Biochemist: The target is a DUF5615 domain-containing protein, or possibly one domain of it: MSVLSFIADVHISPLTVMALQREGYDILRVTEFLPRTASDTEILNFARIHNRIILTQDLDFSALVALGGYIQPSLITLRLSSAQPDVVSRRLLEVLPNLEQMLIDGSAITIEDNAVRVRKLPI

The starting minibinder is: MSERERLLKKFAELIEKYLESEKAKREAFEALKNNSNEPLYKIHMAVAEVAKRHGLRKITDLLLKALRKIAQ

Predicted complex (target, then binder):
């Protein structure tokens, strides 16, 4: 698989993480290392230290990345109409193969039901 | 030995073995000492941040693996 590494925030289903791992993605759940009460800033710092792309449903991460002027790591924000793990997993597996270079280059990506929006960092 | 004691001992070993710069070693040991009574994840974050600042990716991976093993 690619050299990309991911960290899923607390709201991403463990079933989605497992589905991505099954397909060969290097993805970890943030709750393996940080308490459930960890702040968005702490999660961002963890991701930056370990060079892991943040996978989240929370708009607050893009605000923090913008405020810090960061160019790495990339950020993926899910804005899907369904939070059901199988729907989320299917959408991610559908779109991730086409995002590899943009994720390497440093991008804030928003994945919607029918669109993928890409902004090159810094934002 | 407690999880805390195992983590502190393991991190000290990794710092000594893999941080080549005397400045990096001093900063990492200081971070370890100053955070020794914090929750384990904060001890890890403080030391890993020092290693990252000095561009030492290998030790940041080893610190993460050690945290995962000891805290589980």

Where is the site?

Structural biologist: It is a mostly helical surface, where the target's nonpolar F33, L34, P35, F46 and I49 lie among polar residues such as E32, E42, R48 and H50. The binder meets it with helices 3 and 4. All the structures and outcomes here are computed predictions, unconfirmed by measurement.

Biochemist: With the start as the current lead, what does L64H+Q72L do?

Structural biologist: It is predicted to be very harmful. The binder's L64, on helix 4, nestles against the target's F33, F46 and H50, while Q72 makes no lasting contact. The mutant has no reliable placement. A polar histidine plausibly suits that aromatic patch poorly, though the two mutations are not separated.

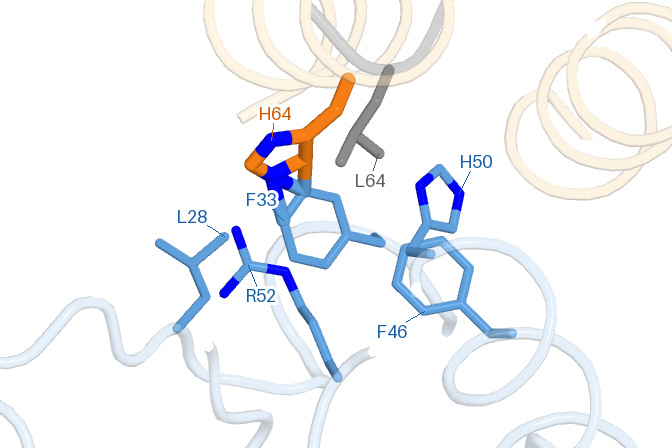
L64H near target L28, F33, F46, H50 and R52, with the old side chain gray, the new one orange and target residues blue. Here and below, any dashes link polar atoms that lie close in one sampled model; the text goes by what most predictions agree on, which may be fewer bonds.

Biochemist: What about H44V+M45Y, on helix 3?

Structural biologist: This mutant is far less likely to bind, by the model. Binder H44 touches target F46 and hydrogen-bonds to H50, and binder M45 lies across target N45, F46 and I49. No clear pose remains. Valine cannot make that hydrogen bond, and tyrosine may be too bulky; either could be responsible.

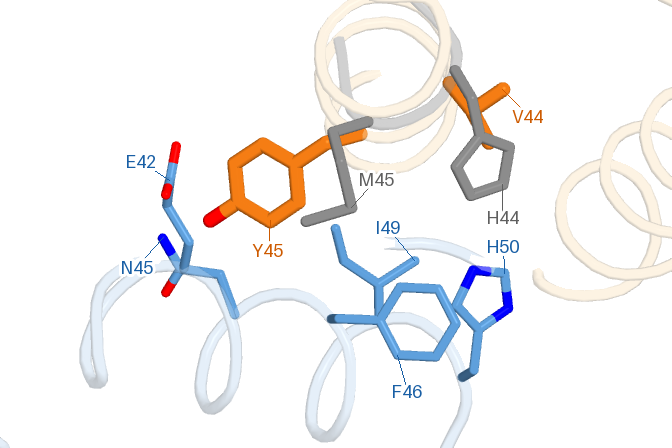
H44V+M45Y laid onto the earlier pose, beside target E42, N45, F46, I49 and H50.

Biochemist: And Y41T+L64F?

Structural biologist: The pair is predicted to be severely harmful. Binder Y41 rests on the target's L34 and P35 and hydrogen-bonds to E42. Threonine may fall short of them, while phenylalanine may crowd the aromatic patch, but the mutant's position is too uncertain to tell.

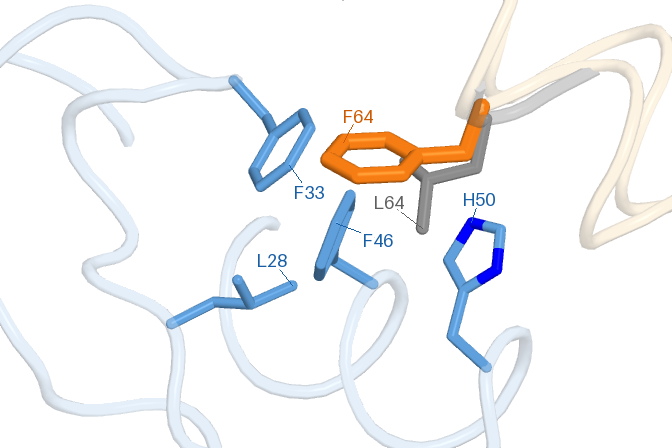
L64F superimposed on the earlier pose, with target L28, F33, F46 and H50.

Biochemist: How does R68Y fare?

Structural biologist: By the model, it is less likely to bind. Binder R68 forms a salt bridge with target E32 and leans on F33. Tyrosine lacks the positive charge, which may be why the mutant finds no dependable pose.

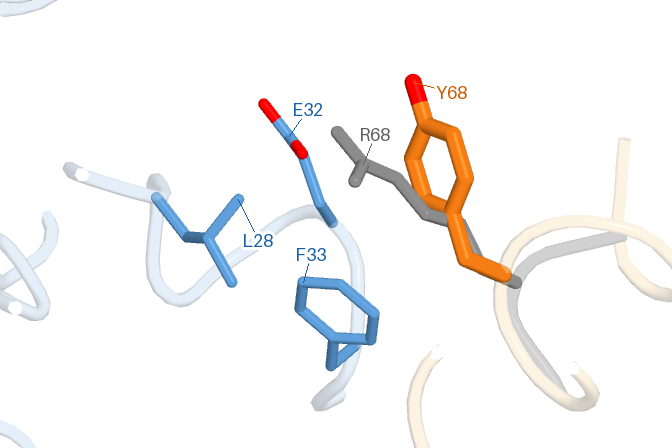
R68Y beside target L28, E32 and F33.

Biochemist: What does Y41L do alone?

Structural biologist: It is predicted to be very harmful, and the binder's placement becomes doubtful. Leucine is still hydrophobic, but offers neither a broad ring for target L34 and P35 nor a hydroxyl for E42. Hydrophobicity alone seems insufficient here.

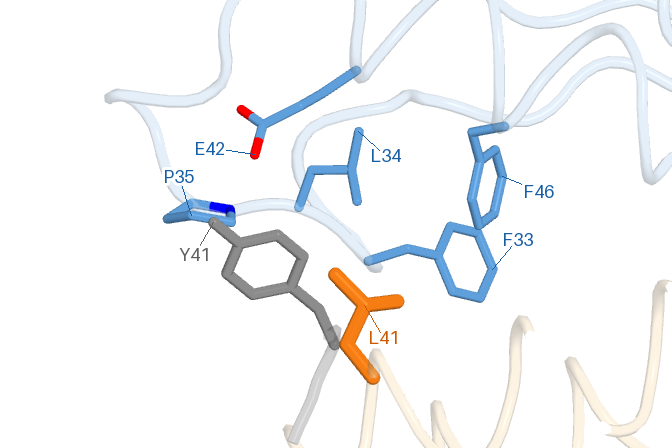
Y41L with target F33, L34, P35, E42 and F46.

Biochemist: And M45Q+E49I?

Structural biologist: Binding is less likely, by the model. The binder's M45 and E49 both contact target I49 beforehand, and no trustworthy arrangement emerges afterward. Glutamine puts a polar amide where methionine meets target F46, a plausible cost, although the new isoleucine may contribute.

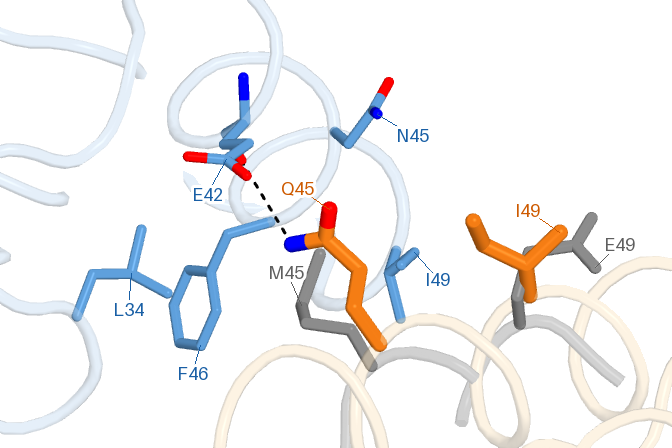
M45Q+E49I near target L34, E42, N45, F46 and I49.

Biochemist: What happens with K52Y?

Structural biologist: This mutant is far more likely to bind, by the model, and becomes the current lead. Binder K52, on helix 3, hydrogen-bonds to the backbone of target R48 and touches I49. Tyrosine lies against both residues, and its ring probably covers their nonpolar parts more fully. Binder T60 also settles onto target I49 as binder E49 eases away.

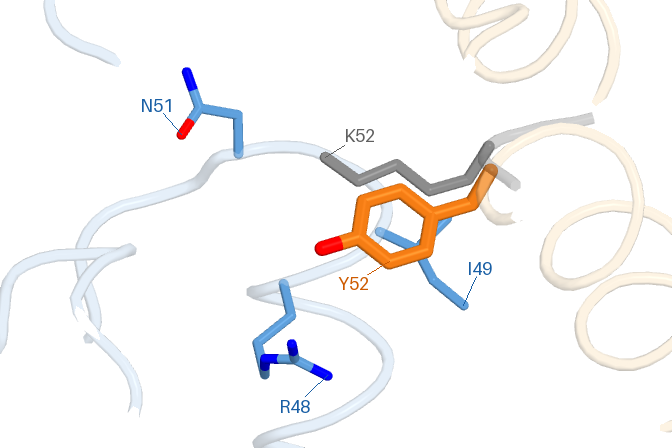
K52Y beside target R48, I49 and N51.

Biochemist: On that background, what about L64S?

Structural biologist: It is predicted to be highly harmful, leaving no convincing pose. Small, polar serine presumably cannot fill leucine's place among target F33, F46 and H50. This single mutation shows that the predictions depend on position 64 itself.

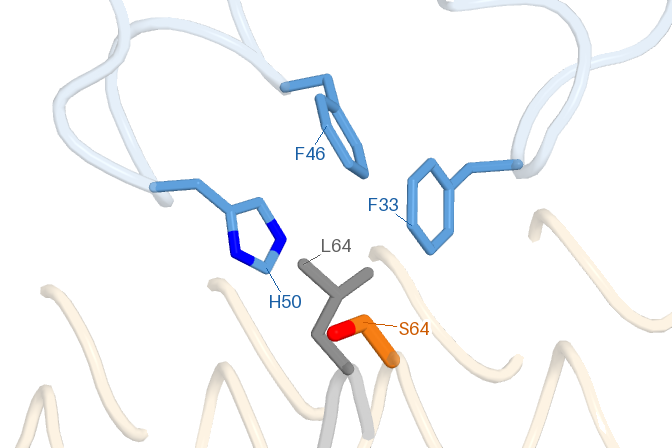
L64S with target F33, F46 and H50.

Biochemist: And E49Y?

Structural biologist: It is predicted to be harmless, but is no advance and is not kept. Binder E49 only grazes target I49, whereas tyrosine sits against it. An added contact evidently need not bring a benefit.

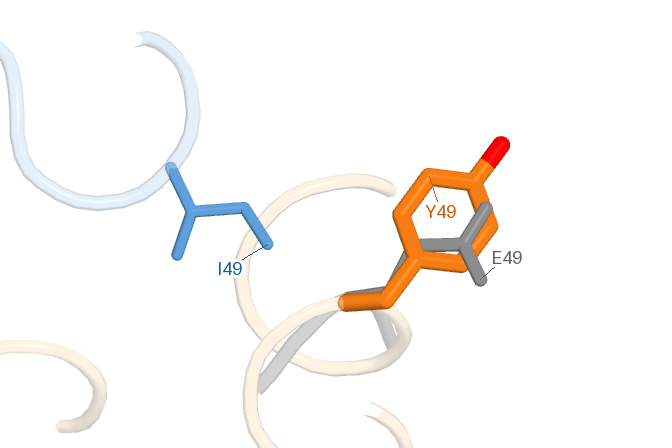
Binder E49Y beside target I49.

Biochemist: What does L67F do?

Structural biologist: It is predicted to be helpful, and joins K52Y in the current lead. Leucine on helix 4 scarcely reaches target F33, while phenylalanine rests on it, plausibly through favorable contact between the rings. Elsewhere, binder M45 trades target N45 for L34, and binder H44 loses its packing against target F46 and H50.

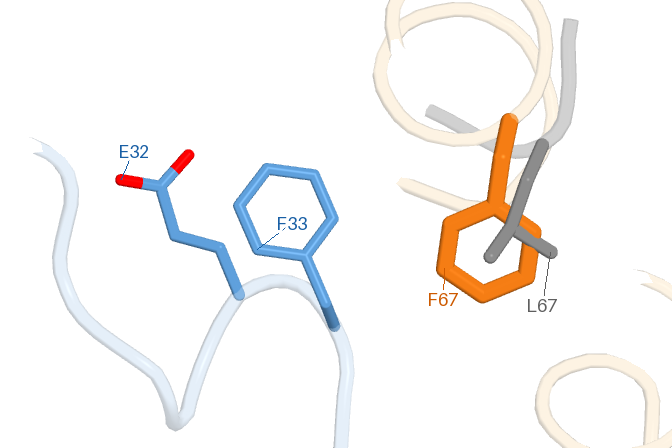
L67F near target E32 and F33.

Biochemist: What if that position changes again, with F67Q?

Structural biologist: By the model, binding becomes far less likely, so F67 stays. Glutamine still meets target F33, and binder H44 and the T60 backbone gain hydrogen bonds to target H50, while binder M45 loses target L34. The inference is that F33 prefers an aromatic partner to an amide, and the new bonds do not compensate.

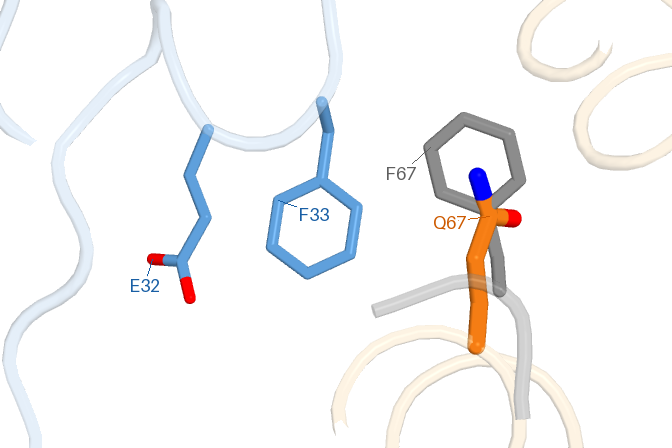
F67Q near target E32 and F33.

Biochemist: How about M45F+L64M?

Structural biologist: Together they are predicted to be very harmful. In the current lead, M45 contacts target L34 and F46, and L64 occupies the aromatic patch. The mutant cannot be placed reliably. Both replacements are hydrophobic, which suggests that shape matters, though neither can be singled out.

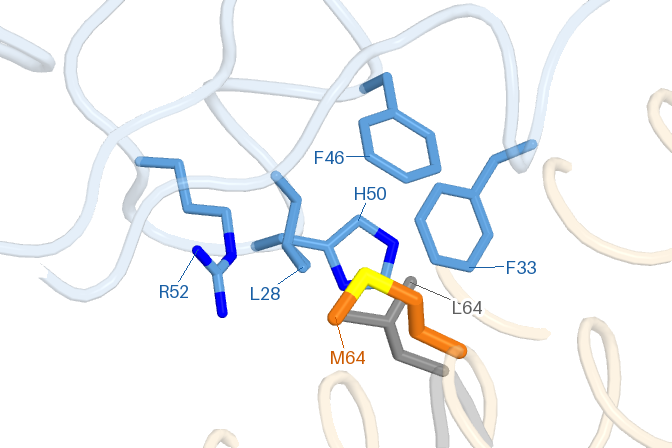
L64M among target L28, F33, F46, H50 and R52.

Biochemist: And Y41R+R68K?

Structural biologist: That mutant is much less likely to bind, by the model, and has no settled pose. Arginine brings a charge to the target's nonpolar L34 and P35. Lysine keeps the charge suited to target E32, but with shorter reach. Either change could matter.

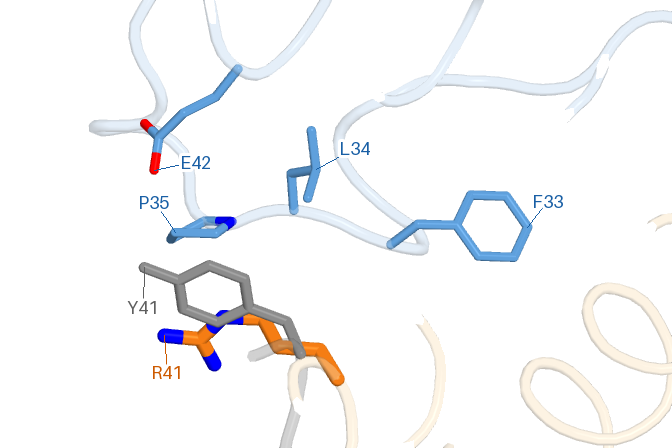
Y41R with target F33, L34, P35 and E42.

Biochemist: What comes of T60I?

Structural biologist: It is about equally likely to bind, by the model, so T60 remains. Threonine here just brushes target I49 and H50, while isoleucine presses on H50. Binder Y41 regains its hydrogen bond to target E42, and binder M45 swaps target L34 for N45, with no apparent net gain.

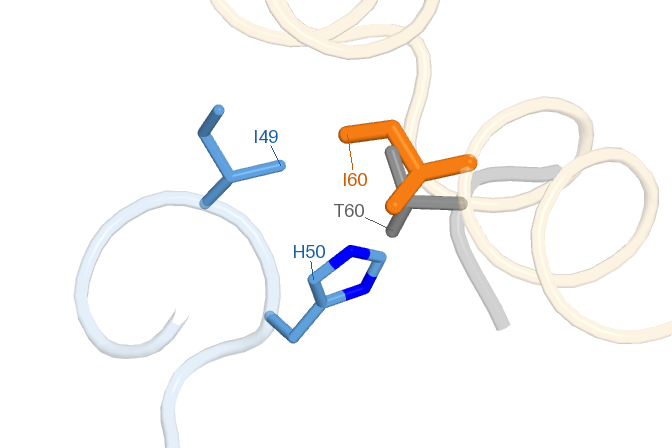
T60I beside target I49 and H50.

Biochemist: And R57Q?

Structural biologist: This is predicted to be harmless, and the current lead stands. Binder R57, on helix 4, lies against target N51, whereas glutamine only skims I49, H50 and N51. The arginine's contact therefore seems to contribute little.

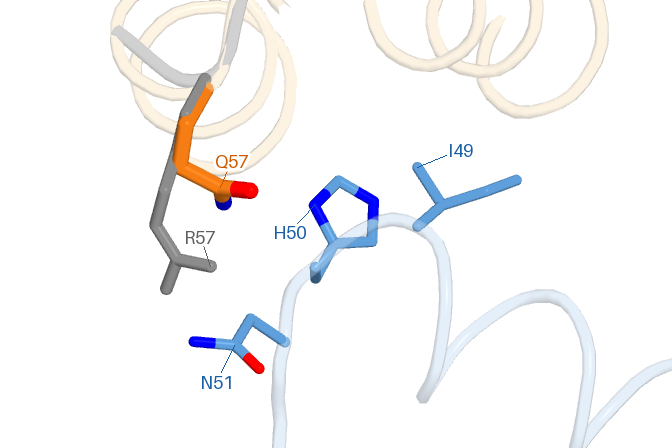
R57Q near target I49, H50 and N51.

Biochemist: What about E3K+L19V?

Structural biologist: The pair is predicted to be helpful and is carried forward. Binder position 3 is in helix 1 and position 19 is in a loop. Neither holds a steady contact with the target before or after, so the contacts do not explain the gain.

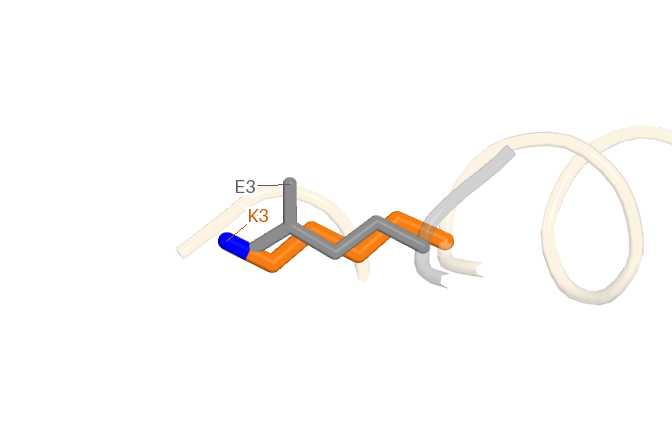
E3K, with no target residue close enough to be drawn.

Biochemist: Which design is best overall?

Structural biologist: The one carrying E3K+L19V+K52Y+L67F, which by the model is far more likely to bind than the start and has a confidently predicted interface: MSKRERLLKKFAELIEKYVESEKAKREAFEALKNNSNEPLYKIHMAVAEVAYRHGLRKITDLLLKAFRKIAQ

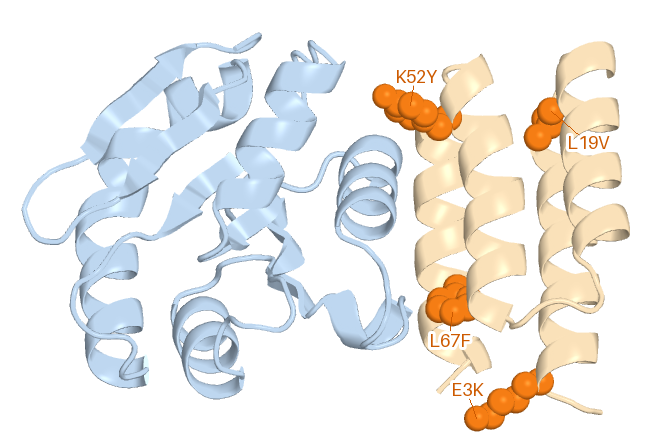
The whole final complex, with the target pale blue, the binder pale orange and side chains that differ from the start as orange spheres.

Biochemist: So what does this target want from a binder?

Structural biologist: The predictions favor a closely fitted hydrophobic center, with binder L64 against target F33, F46 and H50. Binder M45 adjoins it on target L34 and F46, although the evidence for methionine comes only from paired mutations. Around that center they favor aromatic rings: Y41 on target L34 and P35, Y52 on target R48 and I49, with a hydrogen bond to R48 in the final complex, and F67 on target F33. Binder R68 supplies a positive partner for target E32.

They disfavor a small polar residue at binder position 64, leucine at 41, glutamine at 67 and tyrosine at 68. Positions 49, 57 and 60 tolerate the single mutations tried, but extra packing at 49 or 60 brings no predicted gain.